The target is a cupin from *Streptomyces*, possibly a single domain of the protein.

Target sequence: MTTPAHSPADESADVVSLDVLAQRLLSEAQASTAGRAGRTVAALPGLRATLIALHAGQELAEHQAPGAALLGCLTGWVRLATAEQEWALHQRTLIPIPPEPHRLIADTPAVVMLIVRLT

Starting minibinder sequence: RRKIDKDNPNYKKGKALAREFGLDPDRSVATLYEFGEDFAERDYGAESVDDLSDKQLRELAIQAFYMQ

Folding the sequences together gives this model.
Amino acid sequence: MTTPAHSPADESADVVSLDVLAQRLLSEAQASTAGRAGRTVAALPGLRATLIALHAGQELAEHQAPGAALLGCLTGWVRLATAEQEWALHQRTLIPIPPEPHRLIADTPAVVMLIVRLT
Amino acid sequence: RRKIDKDNPNYKKGKALAREFGLDPDRSVATLYEFGEDFAERDYGAESVDDLSDKQLRELAIQAFYMQ
């Protein structure tokens, strides 16, 4: 009998261990030439939650959300920036993503959760 | 890991989605294939971004373009 490709932390299929996934994704980001890694943690009709790990100093390029979106910081320190403003986020903080173009800067190795309305 | 087929309809549609979102089409479609292949398999059971329906491709692009 083969198990799905799950880590021990994922053995409860309905509950996602964000701490364990964050550490795994940070390791993946450090090993990646792109310096980042992502994984879907929830996929519902019209709603998607993604964990994104970033090596220190990495940026996610300027983007504009197609709908309502939230950004949560799980580990490390990041900054969310628009042309006019910048917000610093440390772990256990959450911000609604502004409607204007924005970019994300990882000041440390960091993991964020991006929740986006797809419709 | 697969070579990107630039003649595939989904490659062209991915570039069109990037333009719709105001993103650079060449960088964005590269990001879609670099990061989206894993999402395609995990979330849709697809072998590649090339195998997604139009609806699936749009959903995945919204997610994957953030990895740019």
């Amino acid at each position: 009998m083969t198990t799905p490709a799950h880590s021990p932390a994922d053995e409860s299929a309905d509950v996602v261990s964000l701490d364990v996934l964050a550490q795994r994704l940070l390791s993946e980001a450090q090993a990646s030439t792109a310096g980042r890694a992502g994984r879907t943690v929830a996929a519902l009709p019209g709603l998607r939650a993604t964990l994104i790990a970033l090596h220190a100093g990495q940026e996610l390029a300027e983007h504009q959300a197609p709908g309502a979106a939230l950004l949560g910081c799980l580990t490390g320190w990041v900054r969310l920036a628009t042309a006019e403003q910048e917000w610093a986020l440390h772990q256990r903080t959450l911000i609604p993503i502004p409607p204007e173009p924005h970019r994300l800067i990882a000041d440390t190795p960091a993991v964020v959760m991006l929740i986006v309305r797809l419709t | 890991r697969r070579k990107i087929d630039k003649d595939n309809p989904n490659y062209k549609k991915g570039k069109a989605l990037a333009r719709e979102f105001g993103l650079d089409p060449d960088r964005s479609v590269a990001t879609l294939y670099e990061f989206g292949e894993d999402f395609a398999e995990r979330d849709y059971g697809a072998e590649s971004v090339d195998d997604l329906s139009d609806k699936q491709l749009r959903e995945l692009a919204i997610q994957a373009f953030y990895m740019q």

All structures and binding changes described here were predicted by computation, not measured.

The first trial combined Phe39→Lys, Glu59→Met and Met67→Leu in the binder, and gave a large predicted loss. The variant could not be placed reliably on the target. In the parent, the best design so far, Phe39 had rested on target Gly38 and Arg39, Glu59 had formed a salt bridge with target Arg48, and Met67 had packed against target Ala37, Gly38 and Ile52. Losing the charge pair or placing lysine near an arginine could have hurt, but the effects could not be separated. The parent was kept.

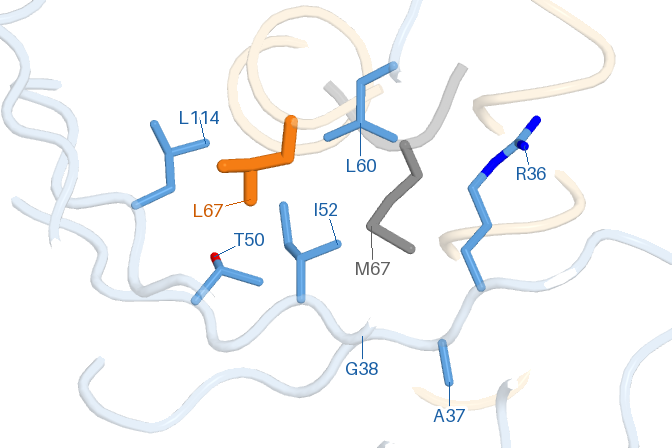
Met67→Leu laid onto the parent's pose near target Ala37, Gly38 and Ile52, with the old side chain gray, the new one orange and target residues blue. These views use one predicted model apiece and draw its polar contacts as dashes; the text counts only contacts that most of the models share.

With Phe35→Arg, Ile62→Thr and Tyr66→Lys, the second variant was expected to be a much weaker binder, and its position on the target was uncertain. Phe35 had lain against target Ala34 and Arg36, and Ile62 against target Pro66 and Leu118. Tyr66 had packed on target His63, Ala65 and Leu114 and hydrogen-bonded to His102. The substitutions probably sacrificed too much nonpolar packing, and none was retained.

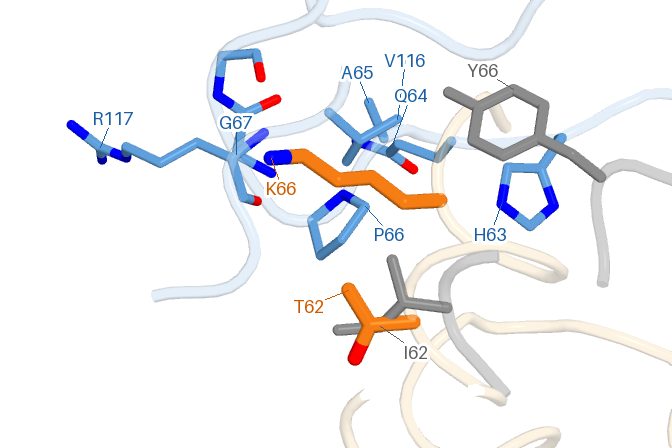
Tyr66→Lys and Ile62→Thr laid onto the parent's pose beside target His63, Ala65 and Pro66.

Trial 3 introduced Phe21→Leu, Glu41→Lys and Ile62→Gln, for a predicted gain. Position 21 only grazed target Pro66 before and after, and position 41 had no lasting contact. Gln62, in the binder's third helix, preserved the packing on target Pro66 and Leu118 while its amide added hydrogen bonds to Thr119, backbone included. Binder Arg58 also engaged that threonine. These polar links offered a plausible explanation, although no mutation was tested alone. All three passed into the new parent.

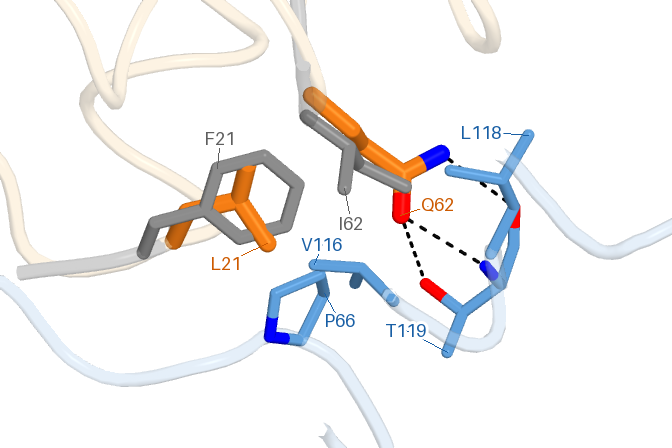
Ile62→Gln and Phe21→Leu with target Pro66, Leu118 and Thr119.

Gln62→Lys, made alone in trial 4, brought a large predicted loss. No dependable model of the complex emerged. Glutamine can both donate and accept hydrogen bonds, whereas lysine only donates and carries a positive charge. Since isoleucine had been tolerated here, the charge beside target Pro66 and Leu118 may have mattered as well as any lost bonds to Thr119. Gln62 stayed.

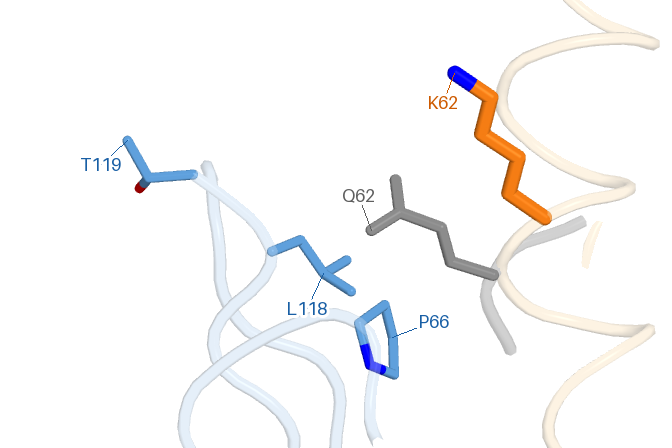
Gln62→Lys beside target Pro66, Leu118 and Thr119.

In trial 5, Ala64→Val produced what was expected to be a stronger binder. Neither side chain, though in the third helix, made steady contact with the target. Elsewhere, the backbone of binder Gln68 gained a hydrogen bond to target Arg36, while binder Gln63 lost one to target Arg48. Valine may have altered how the helix sat, but the contacts gave no clear explanation. Val64 was carried forward.

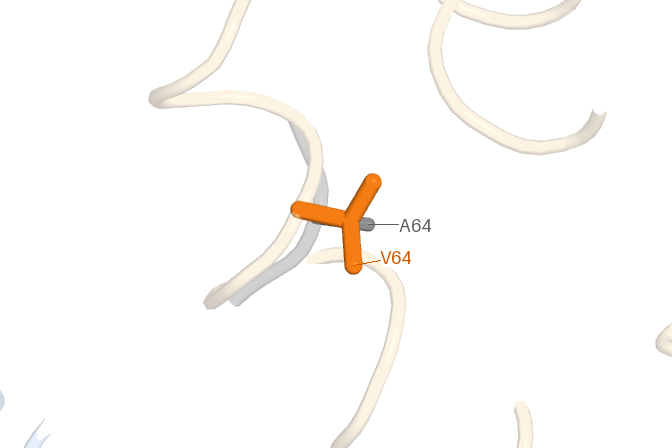
Ala64→Val, with no target residue near enough to be drawn.

Trial 6, Asp5→Asn, left predicted binding essentially unchanged. This binder loop position had no persistent target contact with or without its charge. A hydrogen bond between binder Arg58 and target Thr119 dropped out at no evident cost, and the parent remained as it was.

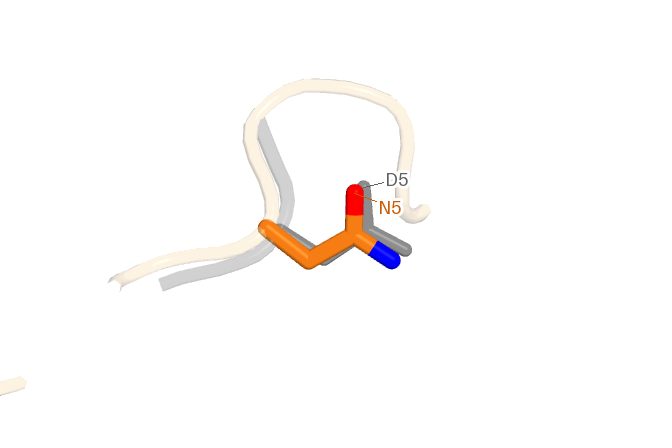
Asp5→Asn, with no target residue within drawing range.

Pairing Phe35→Asn with Arg42→Gln in trial 7 led to a large predicted loss. Both sites lay in the binder's second helix. The small, polar Asn35 gave up the ring's contacts with target Ala34 and Arg36. Gln42 removed a positive charge near target Arg39, but also most of the packing against it. Binder Met67 slipped off target Ala37 and Gly38 as well. Any electrostatic relief was apparently outweighed by lost packing, and the pair was discarded.

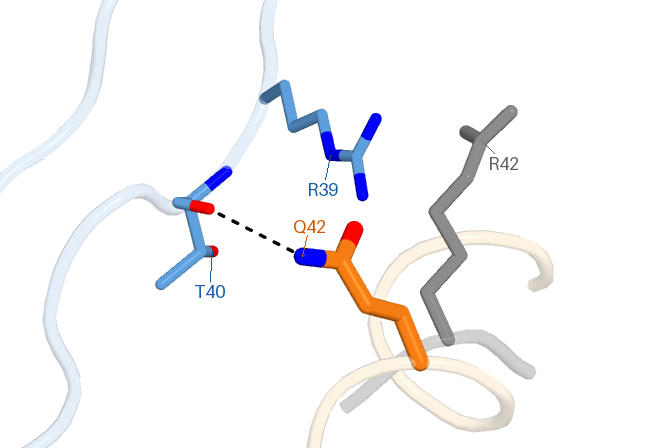
Arg42→Gln next to target Arg39 and Thr40.

The variant in trial 8 carried Leu21→Ile, Leu23→Ile and Phe39→Gln and was expected to be a far weaker binder. Its binding mode could not be established. In the parent, Leu21 had packed on target Pro66, Leu23 on target His63, and Phe39 across target Gly38, Arg39 and Thr50. Glycine leaves a strand's backbone exposed for a flat ring to cover, so Phe39→Gln was a reasonable suspect, though the isoleucines could also have contributed. The parent stood.

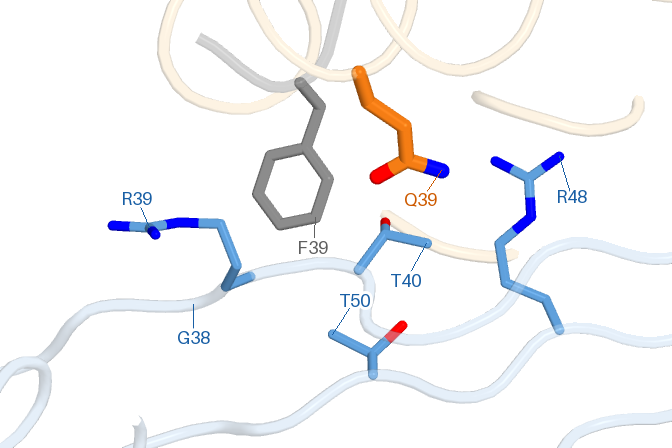
Phe39→Gln over target Gly38, Arg39 and Thr50.

A predicted gain followed from Pro9→Met and Phe65→Val in trial 9. Position 9 made no steady target contact in either form. Phe65 had only brushed target His63, whereas the smaller Val65 packed on both His63 and Pro66 in that loop. Binder Tyr66 gained contact with target Pro66 while losing its packing on Ala65 and its hydrogen bond to His102. Binder Leu23 left target His63, and binder Gln63 regained its bond to target Arg48. A compact side chain seemed to fit the loop better, although Met9 might have helped indirectly. Both mutations entered the parent.

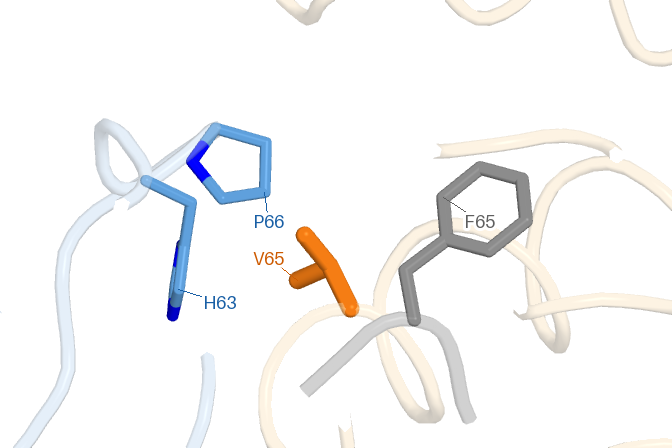
Phe65→Val against target His63 and Pro66.

Trial 10 joined Phe39→Asp to Tyr66→Asn, and the predicted loss was large. The model found no convincing placement for the binder. Phe39 had covered target Gly38, Arg39 and Thr50, while Tyr66 had spanned target His63, Pro66, Leu114 and Val116. Short polar side chains were unlikely to replace those broad surfaces, even with aspartate's charge complementing the nearby arginine. Both rings were kept.

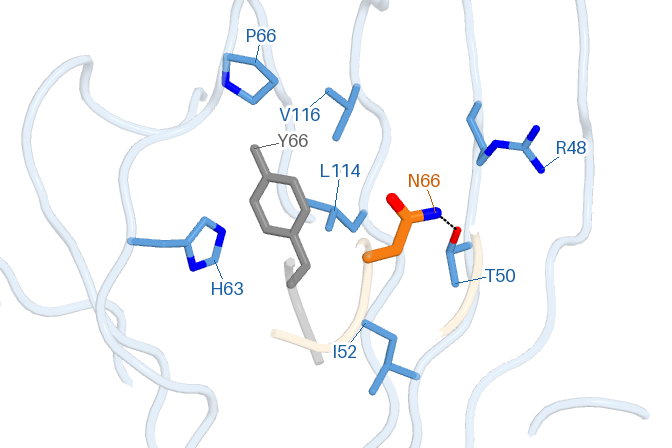
Tyr66→Asn among target His63, Pro66, Leu114 and Val116.

After Gln68→Asn in trial 11, the design was expected to be a weaker binder. This terminal residue kept its backbone hydrogen bonds to target Arg36 and Ala61 and now packed on Ala61, but its side chain no longer bonded to the backbone of target Glu62. Asparagine offers the same amide one carbon closer to the main chain, which suggested that reach mattered. The parent retained glutamine.

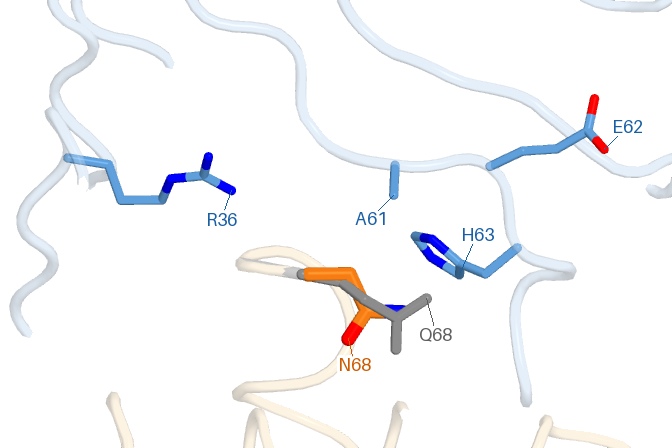
Gln68→Asn near target Arg36, Ala61 and Glu62.

Leu21→Asn, Tyr44→Phe and Arg58→Gln together caused a large predicted loss in trial 12. Asn21 lost the packing on target Pro66. Phe44, lacking tyrosine's hydroxyl, could not hydrogen-bond to target Arg48, and the shorter Gln58 scarcely reached target Thr119. Binder Val65 also left target Pro66, and binder Gln68 lost its backbone bond to target Ala61. With so much disturbed, no one mutation could be blamed, and all were dropped.

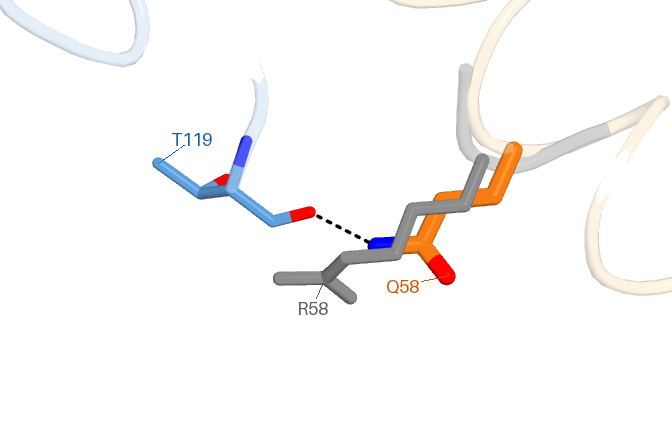
Arg58→Gln beside target Thr119.

Trial 13 tested Val65→Gln, which was expected to make a much weaker binder. Where valine had nestled against target His63 and Pro66, glutamine merely skimmed His63, and binder Gln62 lost its own contact with target Pro66. Taken with the loose contact of the original phenylalanine, this suggested that the site favored a side chain both compact and nonpolar. Val65 was retained.

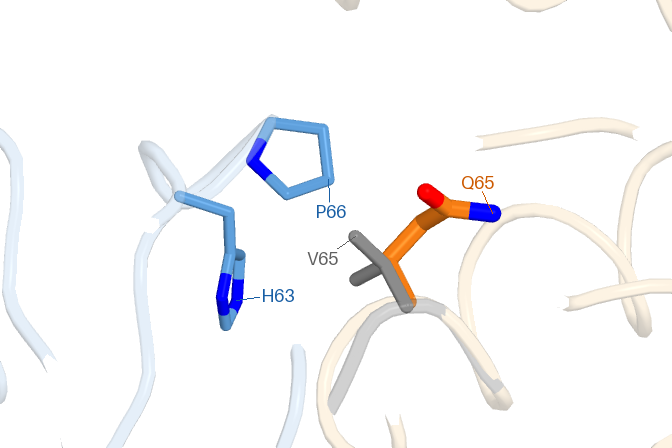
Val65→Gln alongside target His63 and Pro66.

For Phe35→Leu with Arg42→Val, trial 14 returned a predicted loss. Leu35 made only glancing contact with target Arg36 and none with Ala34, while Val42 fell short of target Arg39. Binder Met67 also lost contact with target Ala37. Nonpolar character alone seemed insufficient without the size of the original side chains, although their roles remained entangled. Neither mutation was adopted.

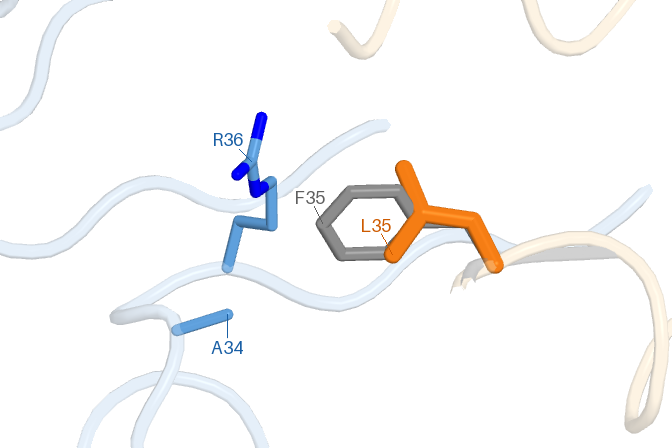
Phe35→Leu near target Ala34 and Arg36.

Gly22→Ile in trial 15 made no appreciable difference to predicted binding. This binder loop residue lay at the fringe of target Gln64 in both forms, so the added bulk found nothing substantial to pack against. The parent kept its glycine.

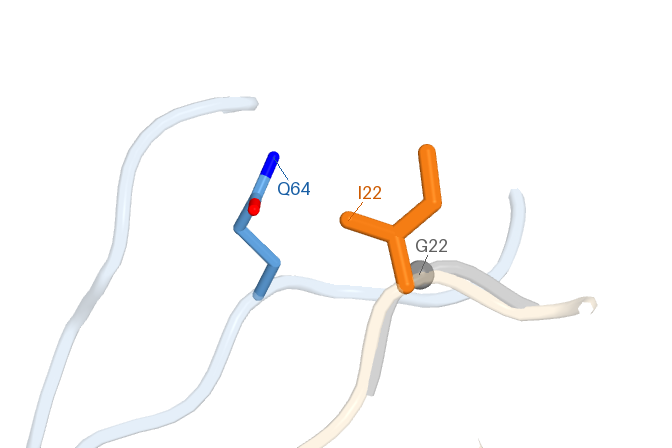
Gly22→Ile near target Gln64.

In trial 16, Leu23→Tyr, Asp43→Ser and Glu59→Arg yielded a large predicted loss. The variant's pose could not be trusted. Leu23 had been only marginally in contact with target Gln64, but Asp43 had hydrogen-bonded to target Thr40, and Glu59 had paired with target Arg48 while packing on Leu118. Turning that salt bridge into a meeting of positive charges was a likely, though unisolated, cause. The mutations were set aside.

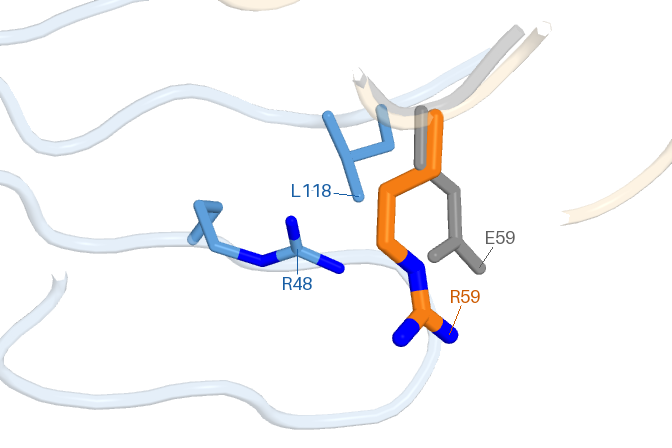
Glu59→Arg laid onto the parent's pose beside target Arg48 and Leu118.

The best design overall was that of trial 9, carrying Pro9→Met, Phe21→Leu, Glu41→Lys, Ile62→Gln, Ala64→Val and Phe65→Val. It was expected to be a much stronger binder than the starting design, and its interface was modelled with confidence.

Final sequence: RRKIDKDNMNYKKGKALARELGLDPDRSVATLYEFGEDFAKRDYGAESVDDLSDKQLRELAQQVVYMQ

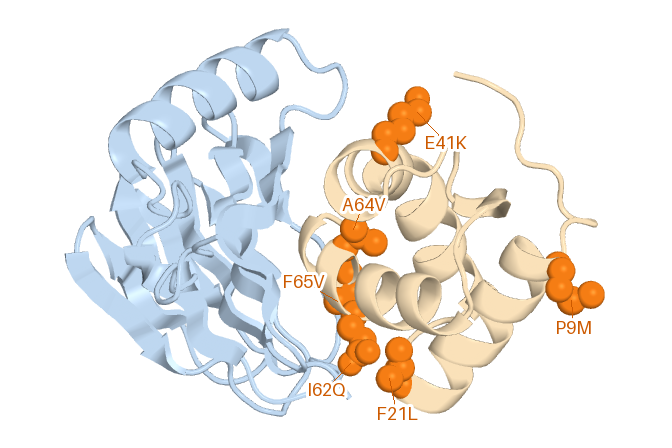
The final complex, with the target pale blue, the binder pale orange and the side chains that differ from the start as orange spheres.

The predictions favored a binder whose second and third helices laid large side chains over the target's strands: aromatic Phe35 and Phe39 along target residues 34 to 39, Met67 against target Ala37, Gly38 and Ile52, and aromatic Tyr66 between the target's His63–Pro66 loop and its Leu114 and Val116. That loop was best met by a compact, nonpolar Val65, with binder Leu21 alongside. Val64 helped without touching the target.

Around this packing, the favored polar groups were binder Glu59, Tyr44 and Gln63 at target Arg48, binder Asp43 at target Thr40, binder Gln62 and Arg58 at target Thr119, and a Gln68 long enough to reach the backbone of target Glu62. Single mutations argued against lysine at binder position 62, glutamine at 65 and asparagine at 68. Combined mutations argued, less conclusively, against replacing the rings at 35, 39 and 66, removing the acid at 59, or shortening Arg42, despite its like charge with target Arg39.